# A helical minibinder against a pRiA4b ORF-3 family protein

The target is a plasmid pRiA4b ORF-3 family protein, or possibly one domain of it, from an Actinomycetes bacterium. Its binding site consists mostly of loops bearing acidic, aromatic and proline residues.

Target sequence: MAAETYVFRAGLGGFRGVSRKLAVRNDETLADLHQLLQFAFEWDDDHLYSFWLSGTFWDRQPGSEYTCPSPWPEPGVRSARVRLDRLGLRVGQKIAYVFDFGDEWRVRLTLAEIRPASAGACPPILDSRGEAPPQYGYDDEELAETA

Starting binder, 77 residues: STAEERELRQRWYEKGGELLGDFSEELREALRAILEQEGPEAVAEALEELDLDLSPEDMRALMKIVRQMYHYMKARQ

This is the structural model for those sequences.
């Protein structure tokens, strides 16, 4: 069975004009999407993360949150090791994402389209707008204190 | 960074989770309580007092997870 490609538009919260268009296969997971987001926004230092399929950051609605594997699992929170094609996503679906719970990088995701599988390589970053800000570049001394 | 470096960083997060998962449930709950009430530095002190024979790299992996979970707990309040 040929894999479909889910195309997401990812807008970086707090940074107008910084966005990416990302391509992931339907059989990849939210954890794989996280890795692509790290790559696309140039976050070289990995951290924990969460997604909310409700589109609302820190939503407490049961079943909305999918997080990285955790040594202290939170009841009612699902694993990000779930295939995209098992989430019931539809074009227009909004997903909230946070990377680094300390610095709280927010990304608003929209499933922009679902493409049929292609025979050739599909670049994982289809469009880039705006330079990614440094991962640790604003008041670095203040940010480092929370490490 | 290379694909090997990214994979190694991924294993560090998994390593911290595995180390915490190897603790007894009683210890994990005690560390969670210390984290909530006293913060990440108090967890580091508690881990050192337990004489767990952790390498500096293992302690770094544990504490990276612990600090992230601290902020997670604060954000959910």
């Amino acid at each position: 069975m040929a894999a479909e490609t889910y195309v997401f538009r990812a807008g970086l919260g707090g940074f107008r004009g910084v966005s990416r268009k990302l391509a992931v296969r339907n059989d990849e997971t939210l954890a794989d999407l996280h890795q692509l987001l790290q790559f696309a926004f140039e976050w070289d230092d990995d951290h924990l993360y969460s997604f909310w399929l409700s589109g609302t950051f820190w939503d407490r609605q049961p079943g909305s949150e999918y997080t990285c594997p955790s040594p202290w699992p939170e009841p009612g929170v699902r694993s990000a090791r779930v295939r995209l094609d098992r989430l019931g996503l539809r074009v227009g679906q909004k997903i909230a994402y946070v990377f680094d719970f300390g610095d709280e990088w927010r990304v608003r995701l929209t499933l922009a389209e679902i493409r049929p599988a292609s025979a050739g390589a599909c670049p994982p970053i289809l469009d880039s707008r705006g330079e990614a800000p440094p991962q640790y570049g604003y008041d670095d001394e203040e940010l480092a204190e929370t490490a | 960074s290379t694909a090997e470096e990214r994979e190694l960083r991924q294993r560090w997060y998994e390593k911290g989770g595995e180390l915490l998962g190897d603790f007894s449930e009683e210890l994990r709950e005690a560390l969670r309580a210390i984290l909530e009430q006293e913060g990440p530095e108090a967890v580091a002190e508690a881990l050192e007092e337990l004489d767990l024979d952790l390498s500096p790299e293992d302690m770094r992996a544990l504490m990276k997870i612990v600090r992230q979970m601290y902020h997670y707990m604060k954000a959910r309040q």

Helix 1 of the binder meets the target's Asp44 to Leu48 and reaches Pro71 and Trp72. Helix 2 lies against Trp72, while helix 4 runs past the target's Leu48, Phe101 and Trp58.

None of these binders has been made or assayed, so every structure and effect on binding is a prediction. Each step alters the current lead, the best binder so far, and is judged against it.

## The Pro71–Trp72 loop and the acidic stretch

The first step puts isoleucine in place of Leu20 and leucine in place of Arg67, and the modelled interaction gets much weaker. Leu20 rests on the target's Pro71 and Trp72, whereas Arg67 has no lasting partner. The variant cannot be placed reliably, and either replacement could be responsible.

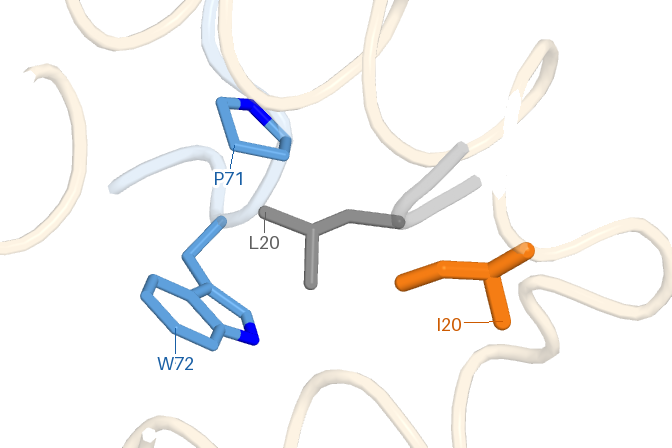
Isoleucine in place of Leu20, overlaid on the earlier pose near Pro71 and Trp72, with the old side chain gray, the new one orange and target residues blue. Each close-up shows one of several predicted models, with close polar atoms joined by dashes; the text goes by what most predictions agree on, which may be fewer bonds.

With leucine in place of Ile65, predicted binding is essentially unchanged. Isoleucine only grazes the target's Leu48 and leucine settles against it, but the binder's Gln68 loses some packing with target Asp100. The closer fit brings no net benefit, and Ile65 stays.

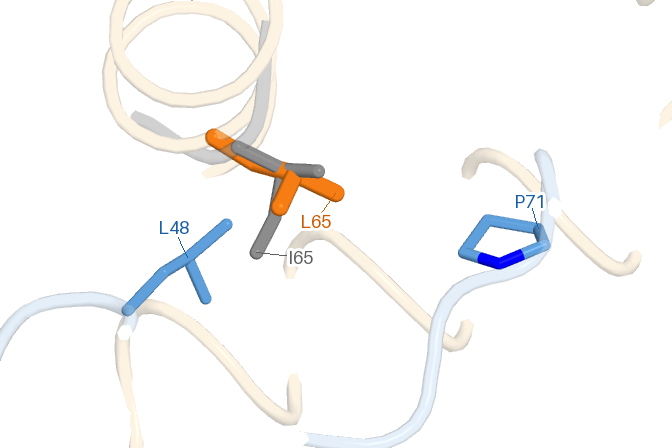
Leucine in place of Ile65, with target Leu48 and Pro71.

Glutamate in place of Gln10 leaves the modelled interaction about as strong as before. Glutamine brushes the target's Gln38 and Asp46, while glutamate lies against target Gln35 and hydrogen-bonds to it. A bond at the rim may gain little over one to water, and the replacement is not kept.

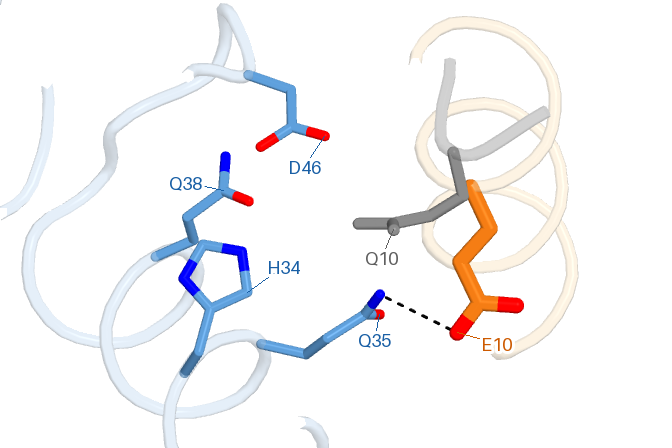
Glutamate in place of Gln10, with target Gln35, Gln38 and Asp46.

Phenylalanine in place of Arg28 makes a far poorer predicted binder. Arg28 lies against the target's Trp72 and hydrogen-bonds to it through its own backbone. An aromatic ring might seem a natural partner for tryptophan, yet no dependable binding arrangement emerges.

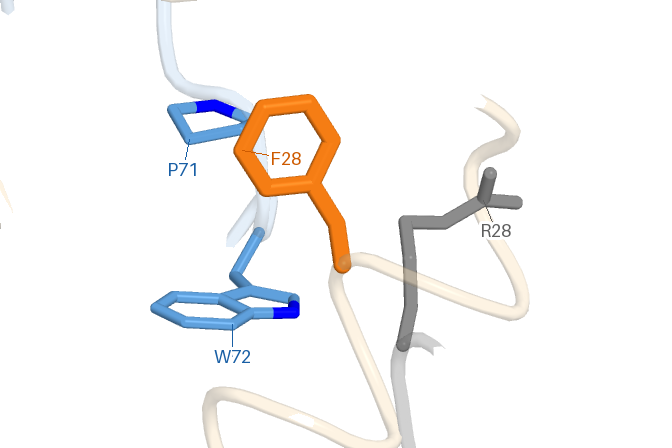
Phenylalanine in place of Arg28, overlaid on the earlier pose near target Pro71 and Trp72.

The next step puts phenylalanine in place of both Leu20 and Arg32, and the modelled interaction gets weaker. Position 20 still touches the target's Pro71 and Trp72, and position 32 still touches Trp72, but the salt bridge from Arg32 to target Glu74 is gone. That loss is a plausible cause, although the two replacements cannot be separated.

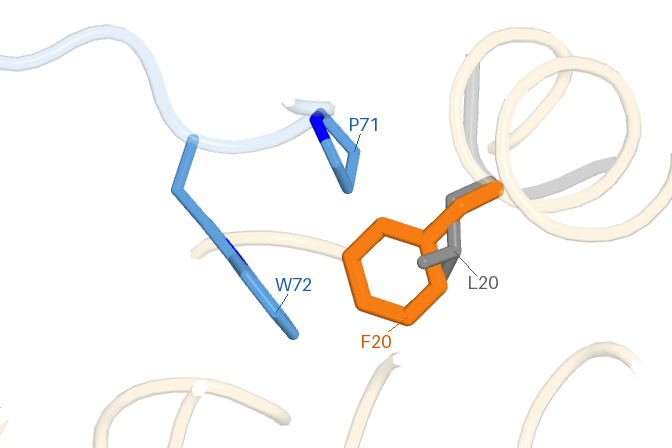
Phenylalanine in place of Leu20, with target Pro71 and Trp72.

## The charged flanks

With glutamate in place of Arg76, the design is a much poorer predicted binder. Arg76 lies on the target's Trp58 and forms salt bridges with its Glu65 and Glu74. The variant has no trustworthy placement, probably because reversing the charge turns attraction to those carboxylates into repulsion.

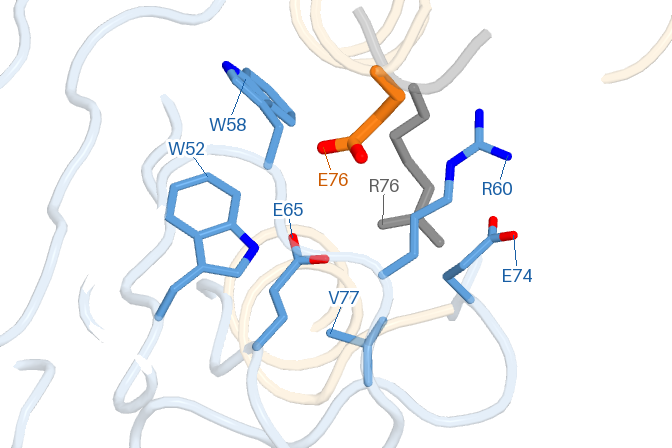
Glutamate in place of Arg76, overlaid on the earlier pose near target Trp58, Glu65 and Glu74.

Arginine in place of Tyr13, together with aspartate in place of Ala75, weakens the modelled interaction. Tyrosine spans the target's Asp46, His47 and Leu48, with hydrogen bonds to His47 and the Asp46 backbone. Arginine gains a salt bridge to Asp46 but gives up the other two residues. Asp75 still touches target Trp58, as alanine does, but brings a negative charge near target Glu104. Both changes could contribute.

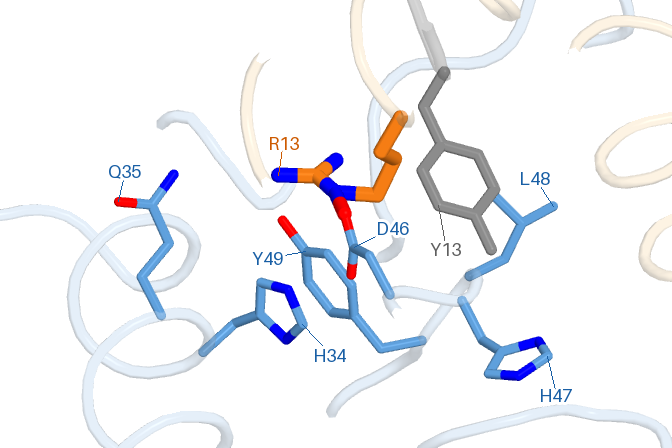
Arginine in place of Tyr13, with target Asp46, His47 and Leu48.

Leucine in place of Arg32 gives a far poorer predicted binder, with no well-defined position on the target. Arginine can lay its long side chain against the target's Trp72 while pairing with Glu74. Leucine has neither that reach nor that charge, which may explain the loss. The starting design remains the current lead.

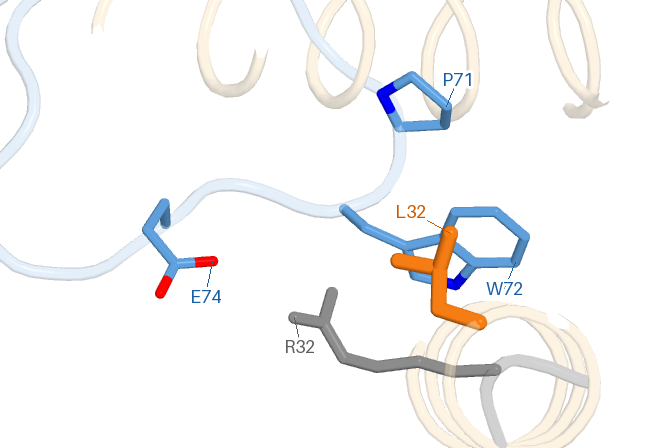
Leucine in place of Arg32, overlaid on the earlier pose near target Trp72 and Glu74.

## Around the target's Pro71 and Trp72

Methionine in place of Gly21 yields a better predicted binder. Glycine makes no regular contact, whereas methionine reaches the target's Pro71. The binder's Met69 also gains Pro71 and its Met73 gains Trp72, though Leu20 leaves Trp72. The flexible, nonpolar side chain appears to fill vacant space beside the proline ring, and it also suits a helix better than glycine does. This variant becomes the current lead.

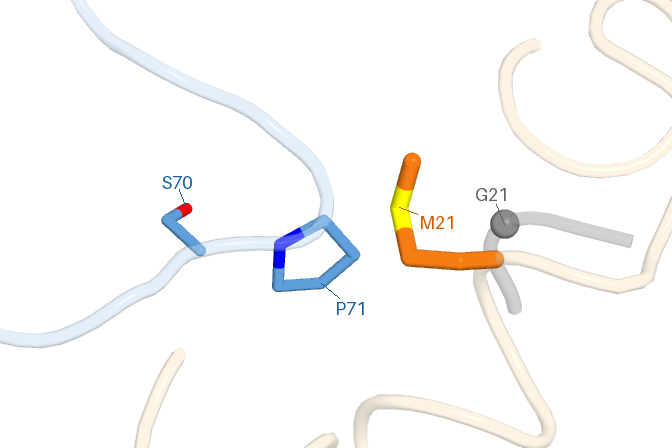
Methionine in place of Gly21, with target Ser70 and Pro71.

When phenylalanine in place of Arg32 is combined with leucine in place of Met73, the modelled interaction gets much weaker. In the current lead both original residues touch the target's Trp72, and Arg32 also bonds to its backbone and pairs with Glu74. Phenylalanine can make neither polar link, but without a reliable complex the share of each replacement is unknown.

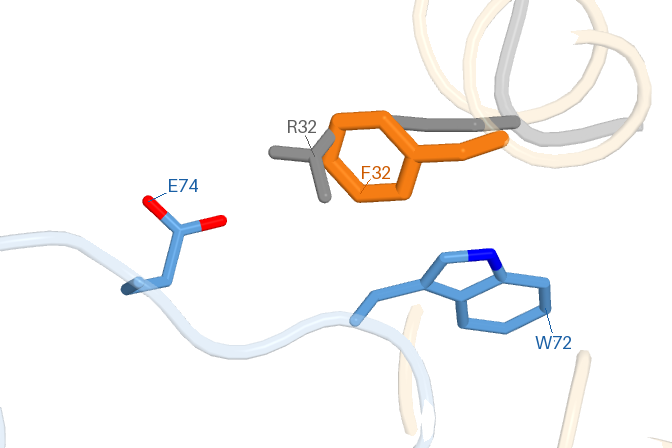
Phenylalanine in place of Arg32, with target Trp72 and Glu74.

Leucine in place of Arg32, now alongside Met21, makes a much poorer predicted binder. Leucine stays against the target's Trp72 but loses the backbone hydrogen bond and the Glu74 salt bridge. The binder's Leu35 and Met73 also slip off Trp72, and its Met69 off Pro71. The inference is that arginine helps seat this loop against its neighbours.

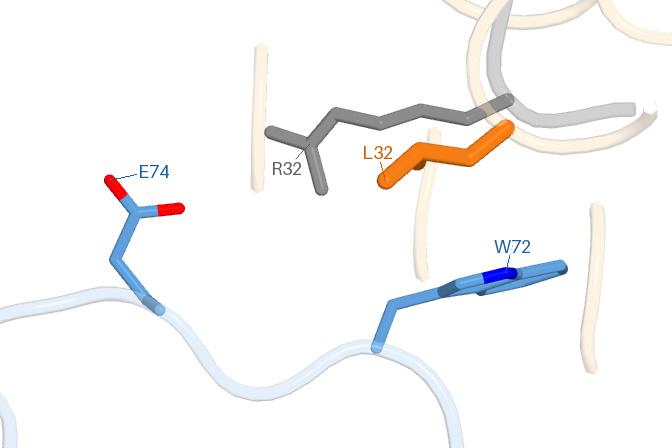
Leucine in place of Arg32, with target Trp72 and Glu74.

With glutamine in place of Arg6 and phenylalanine in place of Arg28, the modelled interaction gets far weaker. Position 6 gives up only a faint contact with the target's Asp44. Phe28 lies on target Trp72, but the backbone hydrogen bond disappears, as do the loop contacts of the binder's Met69 and Met73. Since Phe28 alone is also damaging, it is the likelier cause.

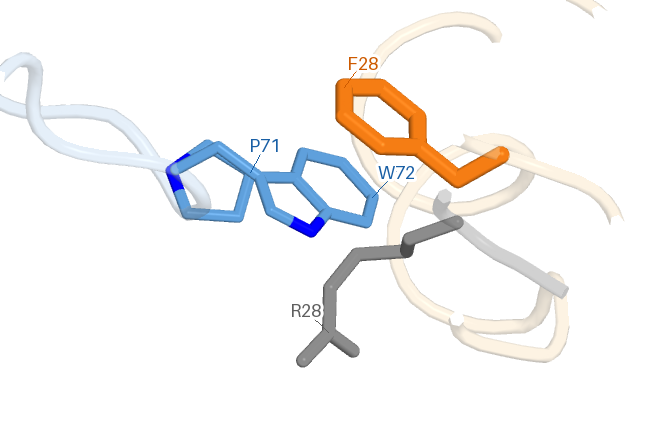
Phenylalanine in place of Arg28, with target Pro71 and Trp72.

## Helix 4 and the adjoining helix 2

Isoleucine in place of Leu62, paired with glutamate in place of Gln68, strengthens the modelled interaction. Neither residue at position 62 has a steady target partner. Glu68 keeps glutamine's hydrogen bonds to the target's His47 and the backbones of Leu48 and Phe101, but loses the one to Asp100 and sits near that residue's like charge. The contacts do not explain the gain, and neither replacement can take sole credit. Both enter the current lead.

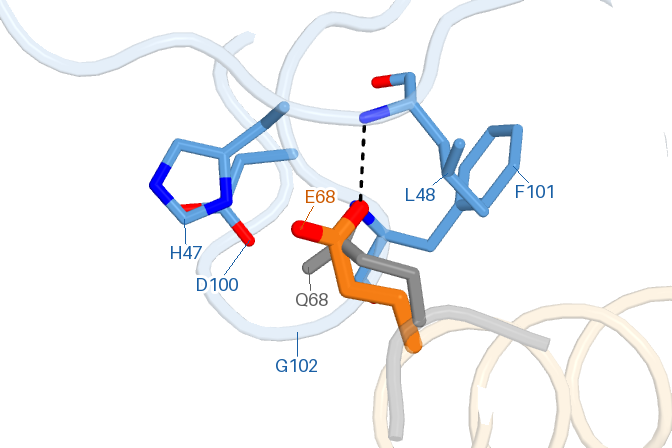
Glutamate in place of Gln68, with target His47, Leu48, Asp100 and Phe101.

Lysine in place of Met69 produces a poorer predicted binder. Methionine nestles among the target's Leu48, Pro71 and Trp72. Lysine retains Trp72, bonds to its backbone and forms a salt bridge with target Glu74, but abandons Leu48 and Pro71. Nonpolar filling seems to be worth more here than the added polar links.

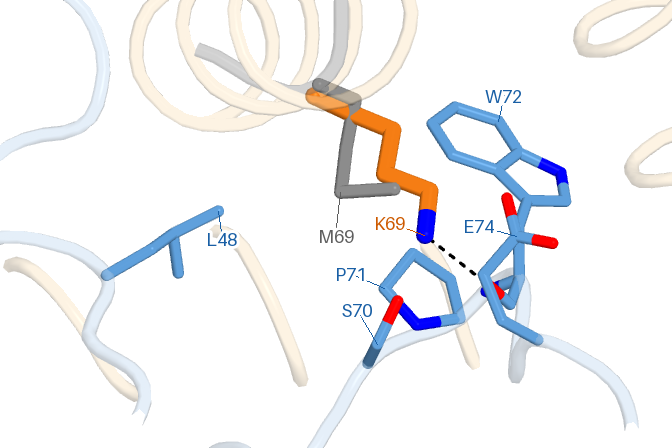
Lysine in place of Met69, with target Leu48, Pro71, Trp72 and Glu74.

With isoleucine in place of both Arg32 and Leu35, the modelled interaction gets much weaker. Both original residues lie on the target's Trp72. Ile32 still does, but Ile35 hardly reaches it, and the binder's Ile65 and Met69 lose target Pro71 and Leu48, respectively. Branching close to the backbone may fit this part of helix 2 badly, though losing arginine could suffice.

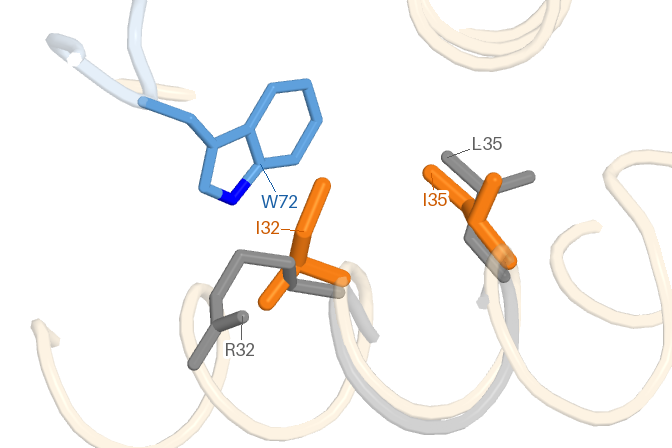
Isoleucine in place of Arg32 and Leu35, with target Trp72.

Arginine in place of Glu68 results in a far poorer predicted binder. It turns the like-charge encounter with the target's Asp100 into a salt bridge and touches Phe101, but forfeits the hydrogen bonds to His47 and the backbones of Leu48 and Phe101. Glutamine and glutamate can both accept hydrogen bonds, whereas arginine's longer side chain donates them. That network apparently matters more than matching the nearby charge.

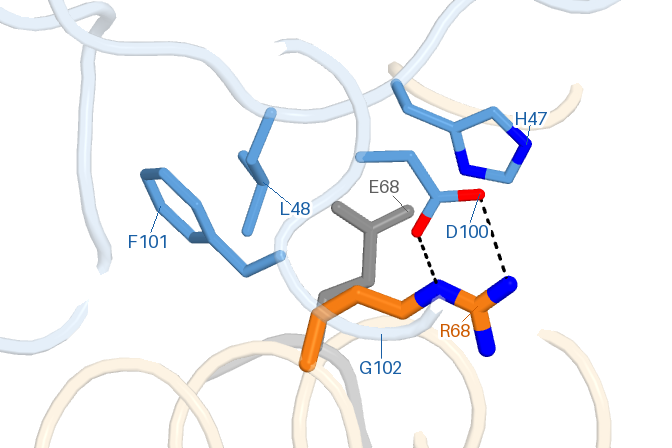
Arginine in place of Glu68, with target His47, Leu48, Asp100 and Phe101.

Phenylalanine in place of Met73 makes no real difference to predicted binding. Either side chain rests on the target's Trp72, while the binder's Tyr72 loses a contact with target Glu74. The ring seems to offer nothing beyond methionine, which is retained.

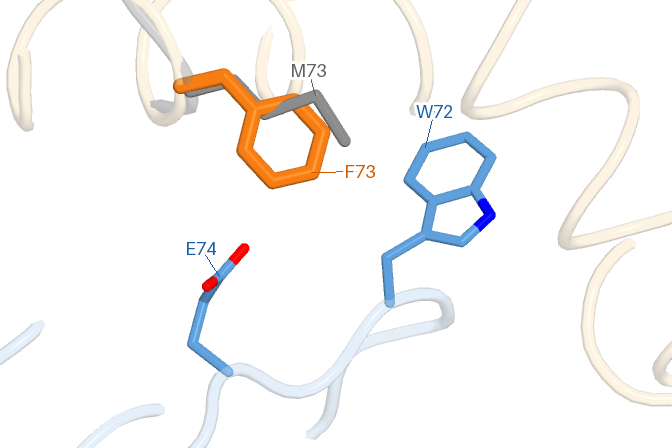
Phenylalanine in place of Met73, with target Trp72 and Glu74.

## Along the target's proline-rich loop

With methionine in place of Gly17, the design is a far better predicted binder. Glycine has no steady partner, while methionine stretches along the target's Pro69, Ser70 and Pro71. The start of the binder gains contacts too, with Ser1 and Arg6 meeting target Asp44 and Arg9 meeting target Tyr136. Met17 lies one helical turn from Met21 and probably extends the same nonpolar surface while steadying the helix. It joins the current lead.

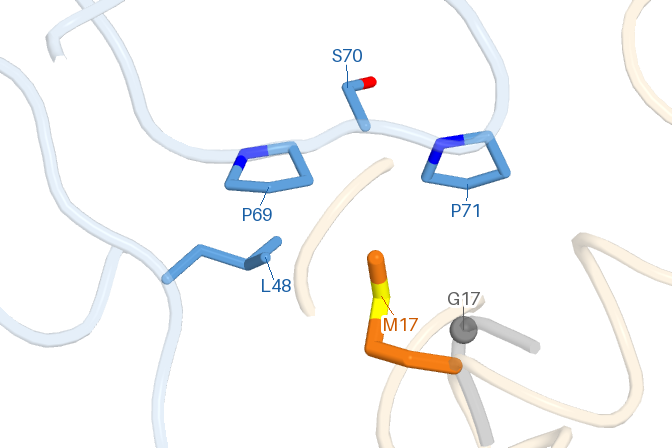
Methionine in place of Gly17, with target Pro69, Ser70 and Pro71.

Glutamine in place of Met21, with tyrosine in place of Arg32, makes the modelled interaction weaker. Gln21 loses methionine's contact with the target's Pro71. Tyr32 stays on target Trp72 and hydrogen-bonds to Glu74, but lacks arginine's salt bridge and its bond to the Trp72 backbone. Either loss could matter, and neither replacement is kept.

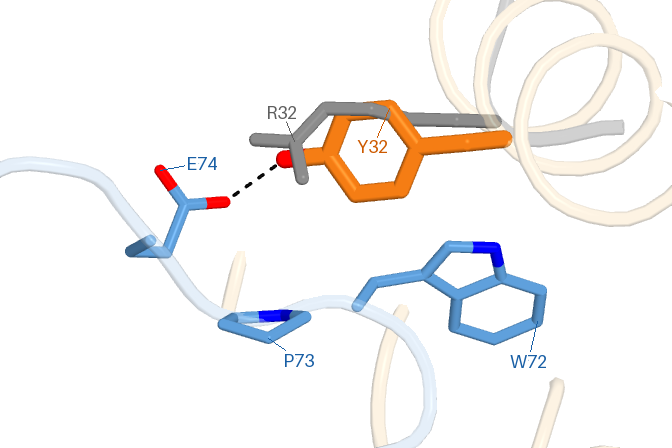
Tyrosine in place of Arg32, with target Trp72, Pro73 and Glu74.

## What the target wants from a binder

The best design carries Met17, Met21, Ile62 and Glu68. It is a far better predicted binder than the starting design, and its interface is modelled with confidence.

Final binder: STAEERELRQRWYEKGMELLMDFSEELREALRAILEQEGPEAVAEALEELDLDLSPEDMRAIMKIVREMYHYMKARQ

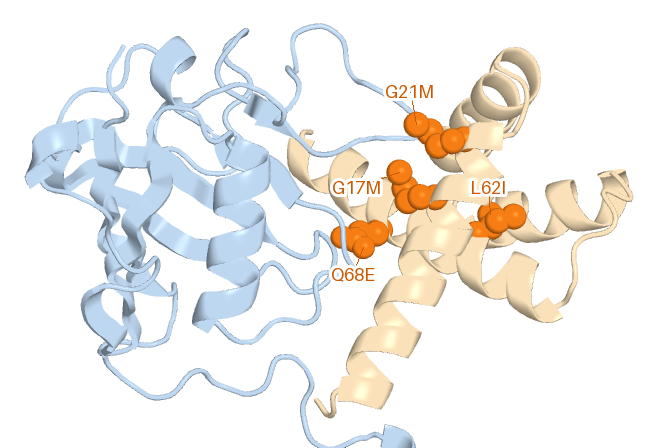
The whole final complex, with the target pale blue, the binder pale orange and side chains that differ from the start as orange spheres.

The predictions favor nonpolar cover for the target's loop from Pro69 to Trp72. Methionines at binder positions 17 and 21 supply it where glycines make no steady contact, and Met69 links that loop to target Leu48. Leu20 and Leu35 complete the patch, although neither is varied alone. Position 65 tolerates isoleucine or leucine, and position 73 methionine or phenylalanine.

Around this patch, the predictions favor arginine at binder positions 28 and 32 beside the target's Trp72 and Glu74, and at 76 beside its Trp58 and Glu65. Position 68 suits a hydrogen-bond acceptor, glutamate or glutamine, facing target His47 and the nearby backbone. Tyr13 covers the target's Asp46 to Leu48 and is worth retaining, though the evidence comes from a paired replacement.

The changes to avoid, by these predictions, are nonpolar or aromatic residues at binder position 32, phenylalanine at 28, a negative charge at 76, and a salt bridge gained at the expense of existing hydrogen bonds at 68 or nonpolar packing at 69.